# Mutations in a minibinder against a Bacteroidota GNAT family N-acetyltransferase

The starting design is a 78-residue minibinder that lays its β-strands across a helix of the target, a GNAT family N-acetyltransferase from Bacteroidota. All structures and binding effects described here come from computation, not measurement.

Target sequence: MQIKELYAVSDEPRYQDFFLQGLLAHPACFRISPDEAMEPFPTAGTADSFTLAMEEETTGQLLGVVSFKRAEANRAKLRHRGLLFRMYVDQQAQGKGVGIQLIRALLARVRALGDVRQVNLTVIASNTPARQLYLKLGFIPFALERNAVAHETGYLDEESMALVFTESTPAEFSTIIP

Starting design: MIKVKLNGKLIEEIPTEEDDVTIEVLKDENENIVTIKDKKGKVLAAAINLEEGAFLIYDGKFILLSKEAKELTLKYVK

Folding the sequences together gives this model.
């Protein structure tokens, strides 16, 4: 299995189909209904807005997806924050480290920007596997919204979590200044 | 020019017209990230070395170069 970037122009139909399968299989884990899965591809394919996937090497089958966008990219006081969203790992691919590998790659790419202070996410509070994954990666919960998401028998709580980066170190041997 | 080496072997050369770049390094026990930026902070190229693989950032693309961790390096040559 290998990590690659997905783009709207080339990958939107297979992305939408894959994410819809997740919504149908795990309705208690998402704030989005299956009827809403036909929304546009979630990211622009830029450094500030991108989607990564884990792909089966021989078939090209999607095993997991995760997206990033800079929060409020046009607001100087707010653009230091990023959002991790649209996280889904195929049920048959669970236990293979797909989620950890995708998020580590996402976080490394975001750290390379150098001006993102933290990455935020939300998770359904009862989604224990996802919550434990984020805790393991260093995300820290900071808010709980009760009754945030309607679900067939009532309401589900939603937890907000953040990972705060450490600062970059300038290179020791090279600054070439004309 | 930015020279891209994987395990000491030249695999790619990235043309650049920039004469004045900033090189940033982020390194901890599990990752090594080297980023070359222009004056405005735009990423010209980055080498990301993780346990999960070696990735190149170039021209807005995020490319897996190797799943077997060794060393992806960048060298700016004026």
């Amino acid at each position: 299995m290998q990590i690659k970037e997905l783009y709207a122009v080339s990958d939107e139909p297979r992305y939408q189909d894959f994410f819809l399968q997740g919504l149908l299989a795990h309705p208690a884990c998402f704030r989005i209904s299956p009827d809403e899965a036909m929304e546009p591809f979630p990211t622009a394919g830029t450094a500030d807005s991108f989607t990564l996937a884990m792909e089966e090497e021989t078939t090209g089958q999607l095993l997991g997806v995760v997206s990033f966008k800079r929060a409020e990219a046009n607001r100087a006081k707010l653009r230091h924050r990023g959002l991790l969203f649209r996280m889904y790992v195929d049920q048959q691919a669970q236990g293979k480290g797909v989620g950890i590998q995708l998020i580590r790659a996402l976080l490394a790419r975001v750290r390379a920007l150098g001006d993102v202070r933290q990455v935020n996410l939300t998770v359904i509070a009862s989604n224990t596997p996802a919550r434990q994954l984020y805790l393991k990666l260093g995300f820290i919960p900071f808010a709980l919204e009760r009754n945030a998401v309607a679900h067939e028998t009532g309401y589900l709580d939603e937890e907000s979590m953040a990972l705060v980066f450490t600062e970059s170190t300038p290179a020791e041997f090279s600054t070439i200044i004309p | 020019m930015i020279k891209v080496k994987l395990n000491g072997k030249l695999i790619e050369e990235i043309p650049t017209e920039e004469d004045d770049v900033t090189i940033e390094v982020l390194k901890d026990e599990n990752e090594n990230i080297v980023t070359i930026k222009d004056k405005k902070g735009k990423v010209l190229a980055a080498a990301i070395n993780l346990e999960e693989g070696a990735f190149l950032i170039y021209d807005g693309k995020f490319i897996l170069l190797s799943k077997e961790a060794k060393e992806l390096t960048l060298k700016y040559v004026k």

Binder Ile33, Ile48 and Leu50 cover target Ala108, while binder acids pair with target Arg104 and Arg111. Each step mutates the binder's parent sequence, the best design so far, and is compared with it.

## Step 1: isoleucine 33 to histidine, alanine 46 to valine

Ile33 rests on target Ala108 and Ala112, and Ala46 grazes the latter. Computed binding goes down sharply, leaving no reliable pose. A polar ring or added bulk may fit poorly against these small, nonpolar residues.

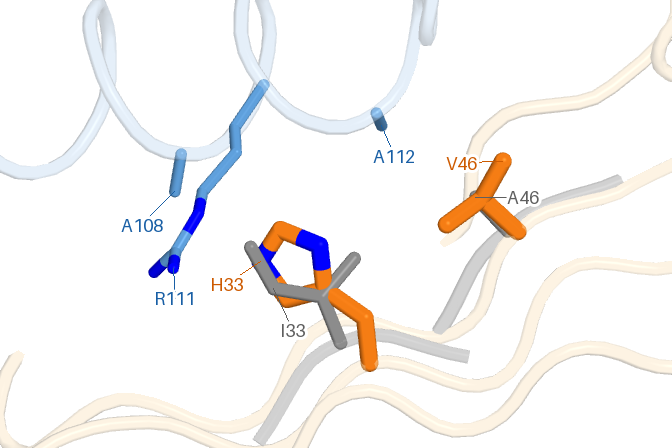
Binder positions 33 and 46 mutated to histidine and valine near target Ala108, Arg111 and Ala112, with old side chains gray, new ones orange and target residues blue. Dashes in these pictures mark polar contacts in a single prediction; the text follows the consensus of the predictions, so the two can differ.

## Step 2: aspartate 20 to asparagine, leucine 26 to serine, glutamate 52 to aspartate

Asp20 has no steady partner, Leu26 lies against target Arg111, and Glu52 touches target Gln101 and salt-bridges to Arg104. The variant is expected to be a far weaker binder and cannot be placed confidently. The shorter side chains at 26 and 52 may fail to reach the arginines.

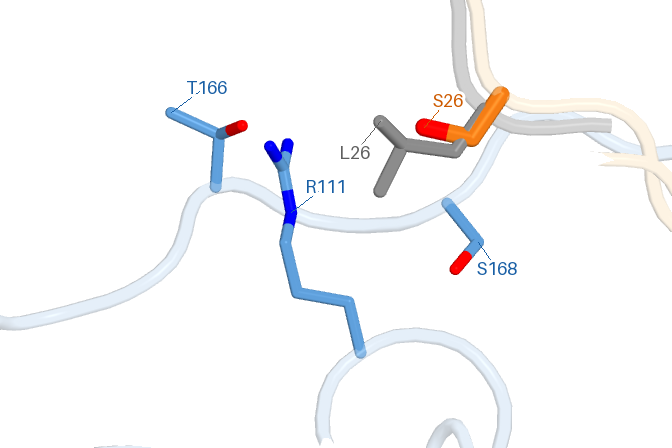
Leucine 26 to serine, overlaid on the parent's pose, with target Arg111, Thr166 and Ser168.

## Step 3: aspartate 19 to glutamate, glutamate 24 to leucine, glutamate 31 to leucine

Asp19 makes no lasting contact, Glu24 skims target Gly114 and residues 168–171, and Glu31 pairs with target Arg111. The variant is superior by the score and becomes the parent sequence.

Leu31 now lies against Arg111, Leu24 brushes it, and Glu19 stays free. Binder Thr35 gains a hydrogen bond to the backbone of target Ala112. Arginine's hydrocarbon stem may welcome nonpolar cover, though no single mutation can be credited.

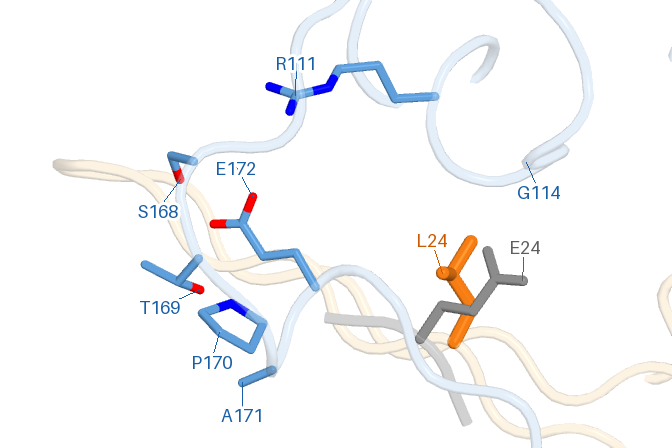
Glutamate 24 to leucine, with target Arg111, Gly114 and Ser168 through Glu172.

## Step 4: valine 21 to alanine, lysine 67 to isoleucine

Loop residue Val21 has no steady partner, while Lys67 touches target Gln2 and salt-bridges to Glu57. The change is predicted to destabilize the complex. Ile67 only grazes Glu57, so the lost charge pair is a plausible cause.

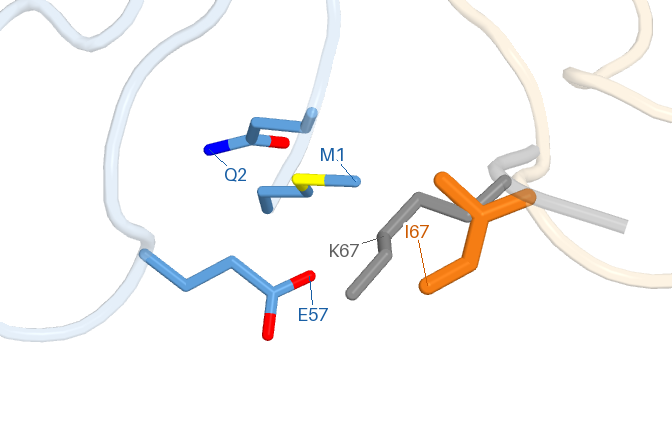
Lysine 67 to isoleucine, with target Met1, Gln2 and Glu57.

## Step 5: lysine 37 to aspartate, lysine 61 to glutamine, phenylalanine 62 to valine

Lys37 hydrogen-bonds to the backbone of target Leu113, Lys61 brushes target Tyr7, and Phe62 sits against target Leu52 and Arg109. Computed binding falls steeply, and the pose becomes uncertain. Valine may underfill the ring's space, and aspartate cannot donate lysine's hydrogen bond.

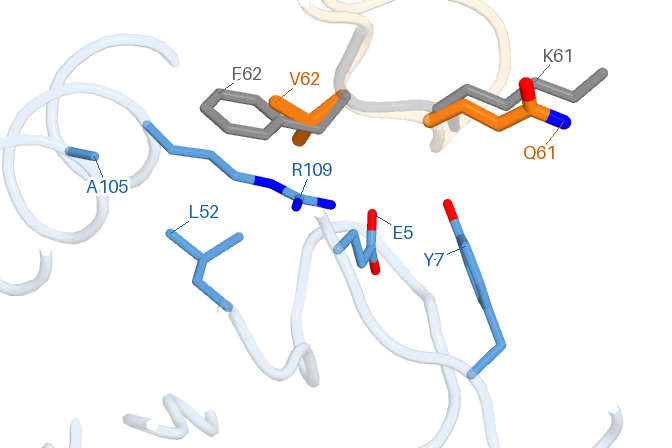
Phenylalanine 62 to valine and lysine 61 to glutamine, overlaid on the parent's pose, with target Glu5, Tyr7, Leu52, Ala105 and Arg109.

## Step 6: leucine 31 to lysine, glutamate 52 to aspartate

Leu31 covers target Arg111, and Glu52 contacts target Ile3, Gln101 and Arg104. This variant is far inferior by the score, with no dependable pose. Lysine may repel Arg111. Asp52 also appeared in step 2, which makes it suspect without isolating it.

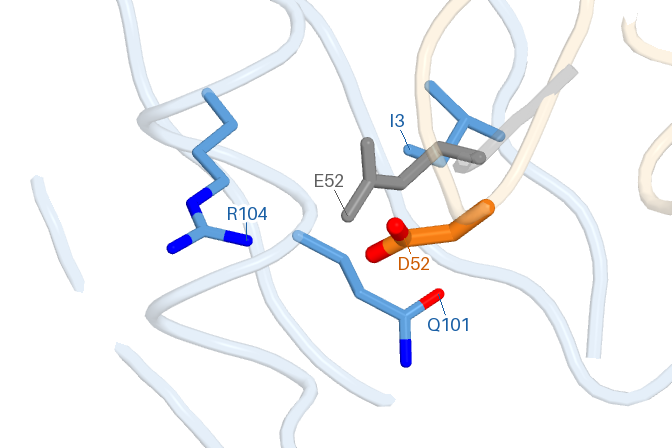
Glutamate 52 to aspartate, with target Ile3, Gln101 and Arg104.

## Step 7: leucine 26 to arginine, lysine 37 to valine

Leu26 leans on target Arg111, and Lys37 bonds to the backbone of target Leu113. A weaker binder is expected. Arg26 gains a salt bridge with target Glu167 but brings its charge close to Arg111, while Val37 loses contact. Repulsion and the missing hydrogen bond probably outweigh the gain.

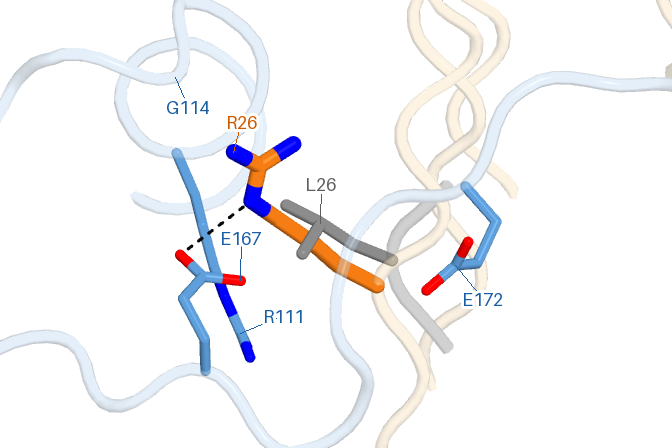
Leucine 26 to arginine, with target Arg111, Gly114, Glu167 and Glu172.

## Step 8: aspartate 20 to tyrosine

Asp20 sits in a loop with no steady partner. Computed binding is essentially unchanged, and the parent sequence is kept. Tyr20 reaches target Ile176 and Ile177, but this chain end may be too mobile to offer much.

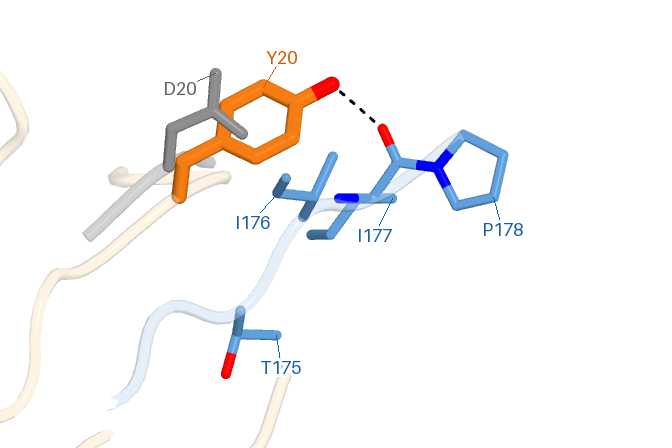
Aspartate 20 to tyrosine, with target Thr175, Ile176, Ile177 and Pro178.

## Step 9: lysine 61 to arginine

Lys61, on a strand, only brushes target Tyr7. The mutation is predicted to stabilize the complex and is carried forward.

Arg61 salt-bridges to target Glu5, rests on Tyr7 and hydrogen-bonds to the backbone of Gly45. Both residues are positive, so the advantage likely comes from arginine's flat guanidinium group, which can serve several partners at once.

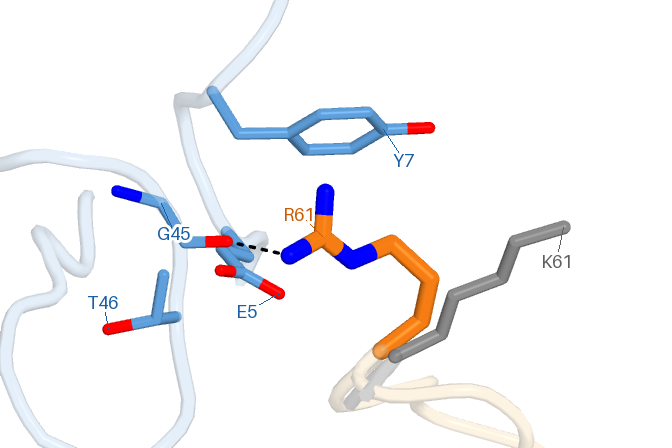
Lysine 61 to arginine, with target Glu5, Tyr7, Gly45 and Thr46.

## Step 10: arginine 61 to serine, lysine 67 to valine

Arg61 engages target Glu5, Tyr7 and Gly45, while Lys67 bonds to target Glu57 and the Met1 backbone. Computed binding goes down greatly. Neither replacement keeps a steady contact, presumably because both are short and uncharged.

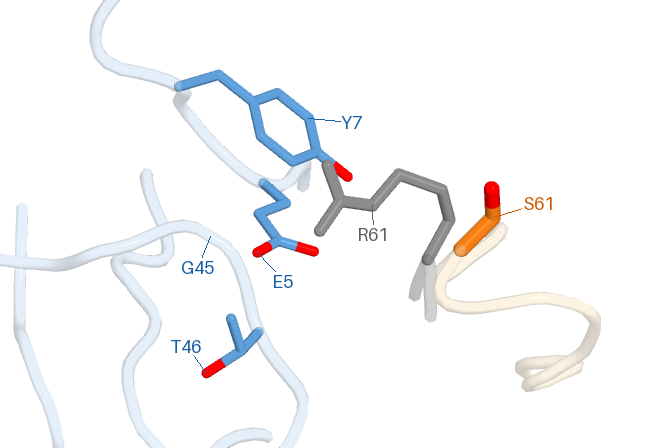
Arginine 61 to serine, with target Glu5, Tyr7, Gly45 and Thr46.

## Step 11: valine 25 to threonine, arginine 61 to histidine

Val25 touches target Phe173, and Arg61 holds its three partners. The result is inferior by the score. Thr25 merely skims target Pro170. His61 still touches target Tyr7 and hydrogen-bonds to Glu5, but the salt bridge and the Gly45 bond are gone, which may explain the decline.

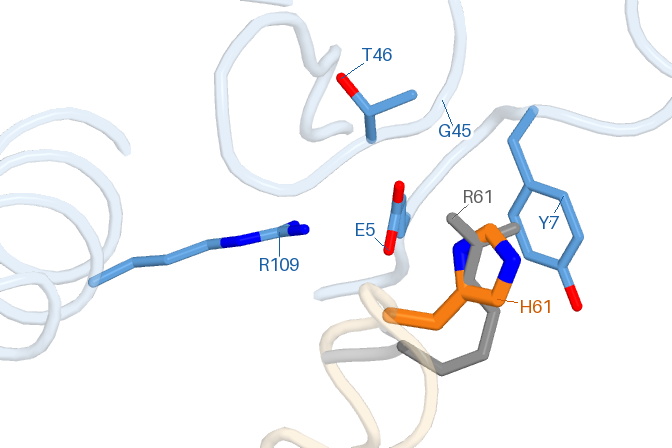
Arginine 61 to histidine, with target Glu5, Tyr7, Gly45, Thr46 and Arg109.

## Step 12: valine 25 to isoleucine

Val25 lies against target Phe173. Predicted binding stays about level, so the parent sequence remains. Ile25 leaves Phe173 and grazes target Ser174, suggesting that the original contact matters little.

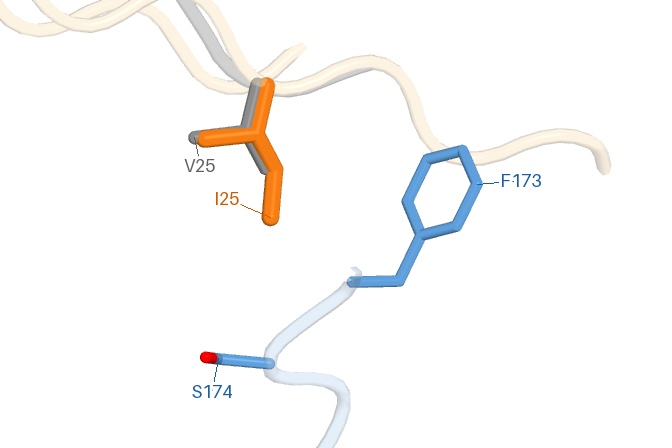
Valine 25 to isoleucine, with target Phe173 and Ser174.

## Step 13: leucine 24 to aspartate, leucine 26 to lysine, phenylalanine 55 to leucine

Leu24 skims target Gly114, Pro170 and Ala171, Leu26 covers target Arg111, and Phe55 rests on target Ile3. The mutations are predicted to destabilize the complex severely, and no trustworthy pose emerges. A positive charge beside Arg111 may again contribute, as may reduced nonpolar packing.

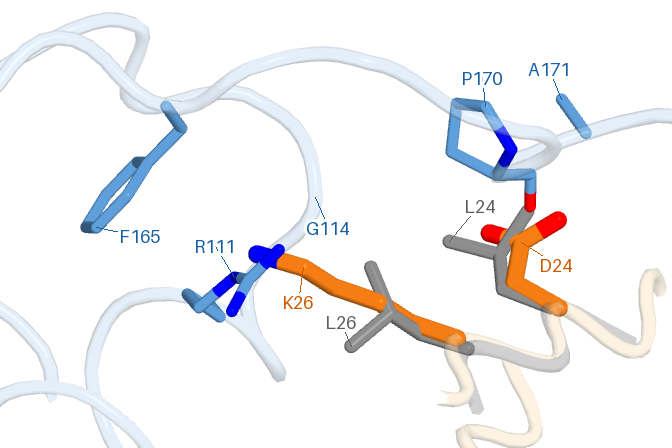
Leucine 26 to lysine and leucine 24 to aspartate, overlaid on the parent's pose, with target Arg111, Gly114, Phe165, Pro170 and Ala171.

## Step 14: isoleucine 33 to tryptophan, arginine 61 to lysine

Ile33 fits against target Ala108, Arg111 and Ala112, and Arg61 links target Glu5, Tyr7 and Gly45. The variant is expected to be a much weaker binder, with its placement unresolved. Tryptophan may be too bulky against the helix, and lysine undoes step 9.

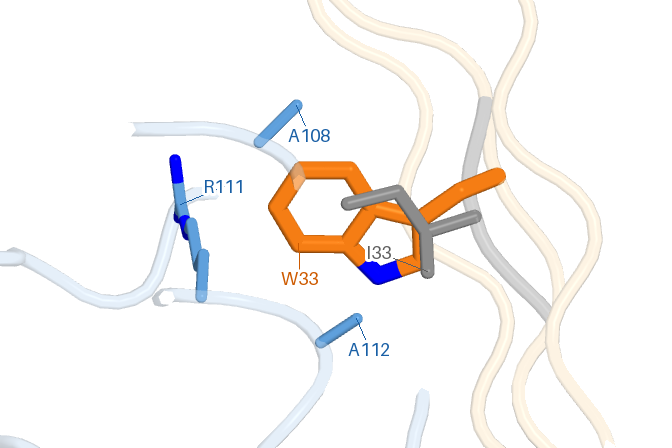
Isoleucine 33 to tryptophan, with target Ala108, Arg111 and Ala112.

## Step 15: aspartate 28 to glutamate, glycine 60 to glutamate

Asp28 pairs with target Arg111, and loop residue Gly60 lightly touches target Glu5 and Arg109. Computed binding goes up, and both mutations join the parent sequence.

Glu28 keeps the salt bridge. Glu60 rests on target Thr46, hydrogen-bonds to the Ala47 backbone and uses its own backbone to bond to Arg109. These new contacts plausibly explain the gain, although Glu28 may share in it.

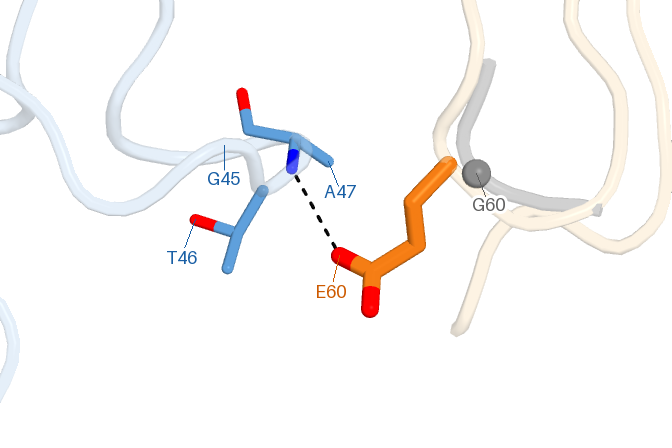
Glycine 60 to glutamate, with target Gly45, Thr46 and Ala47.

## Step 16: valine 25 to tyrosine, arginine 61 to lysine

Val25 now only grazes target Ala171, while Arg61 retains its network. A weaker binder is expected. Tyr25 finds no steady partner, and Lys61 barely reaches target Glu5 and Tyr7. In agreement with step 9, charge alone seems insufficient here.

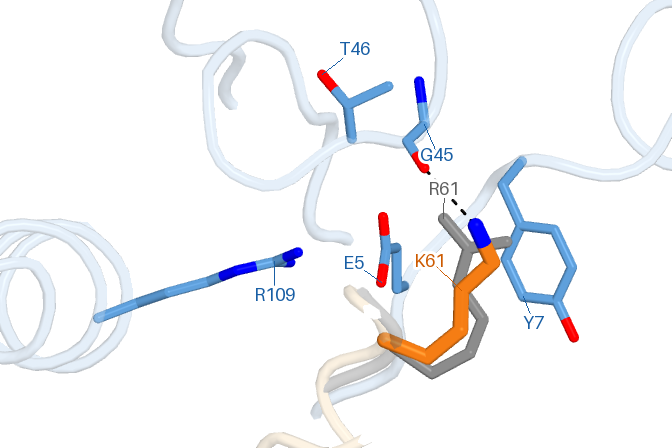
Arginine 61 to lysine, with target Glu5, Tyr7, Gly45, Thr46 and Arg109.

## Final design

The best design comes from step 15 and carries Glu19, Leu24, Glu28, Leu31, Glu60 and Arg61. It is far superior to the start by the score, and its interface is predicted with confidence.

Final sequence: MIKVKLNGKLIEEIPTEEEDVTILVLKEENLNIVTIKDKKGKVLAAAINLEEGAFLIYDERFILLSKEAKELTLKYVK

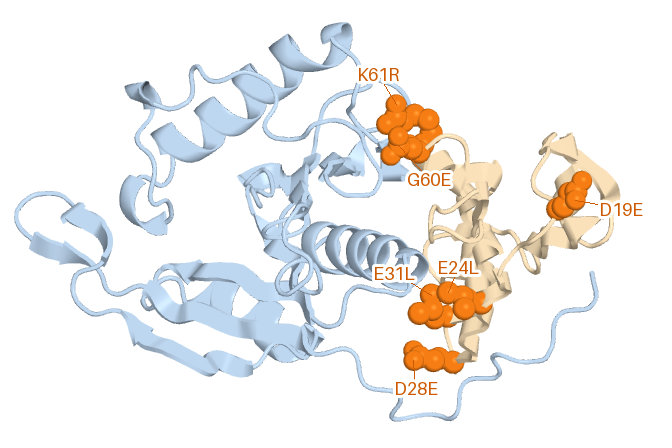
The final complex, with the target pale blue, the binder pale orange and side chains that differ from the start as orange spheres.

## What the predictions favor

The predictions favor aliphatic side chains at binder positions 33, 48 and 50 over the target helix's alanines, with Phe55 and Phe62 covering target Ile3 and Leu52. Target Arg111 appears best served by leucines at 26 and 31 and an acid at 28.

Around this core, they favor long polar side chains: Glu52 for target Arg104, Lys67 for target Glu57, and Lys37 and Glu60 for backbone groups. Arginine at 61 has the clearest support, since it improves predicted binding on its own.

Changes to avoid, all inferred from combined mutations, are rings at 33, positive charges beside target Arg111, and shorter side chains at 37, 52, 62 and 67. New contacts with the target's C-terminal tail bring no evident benefit.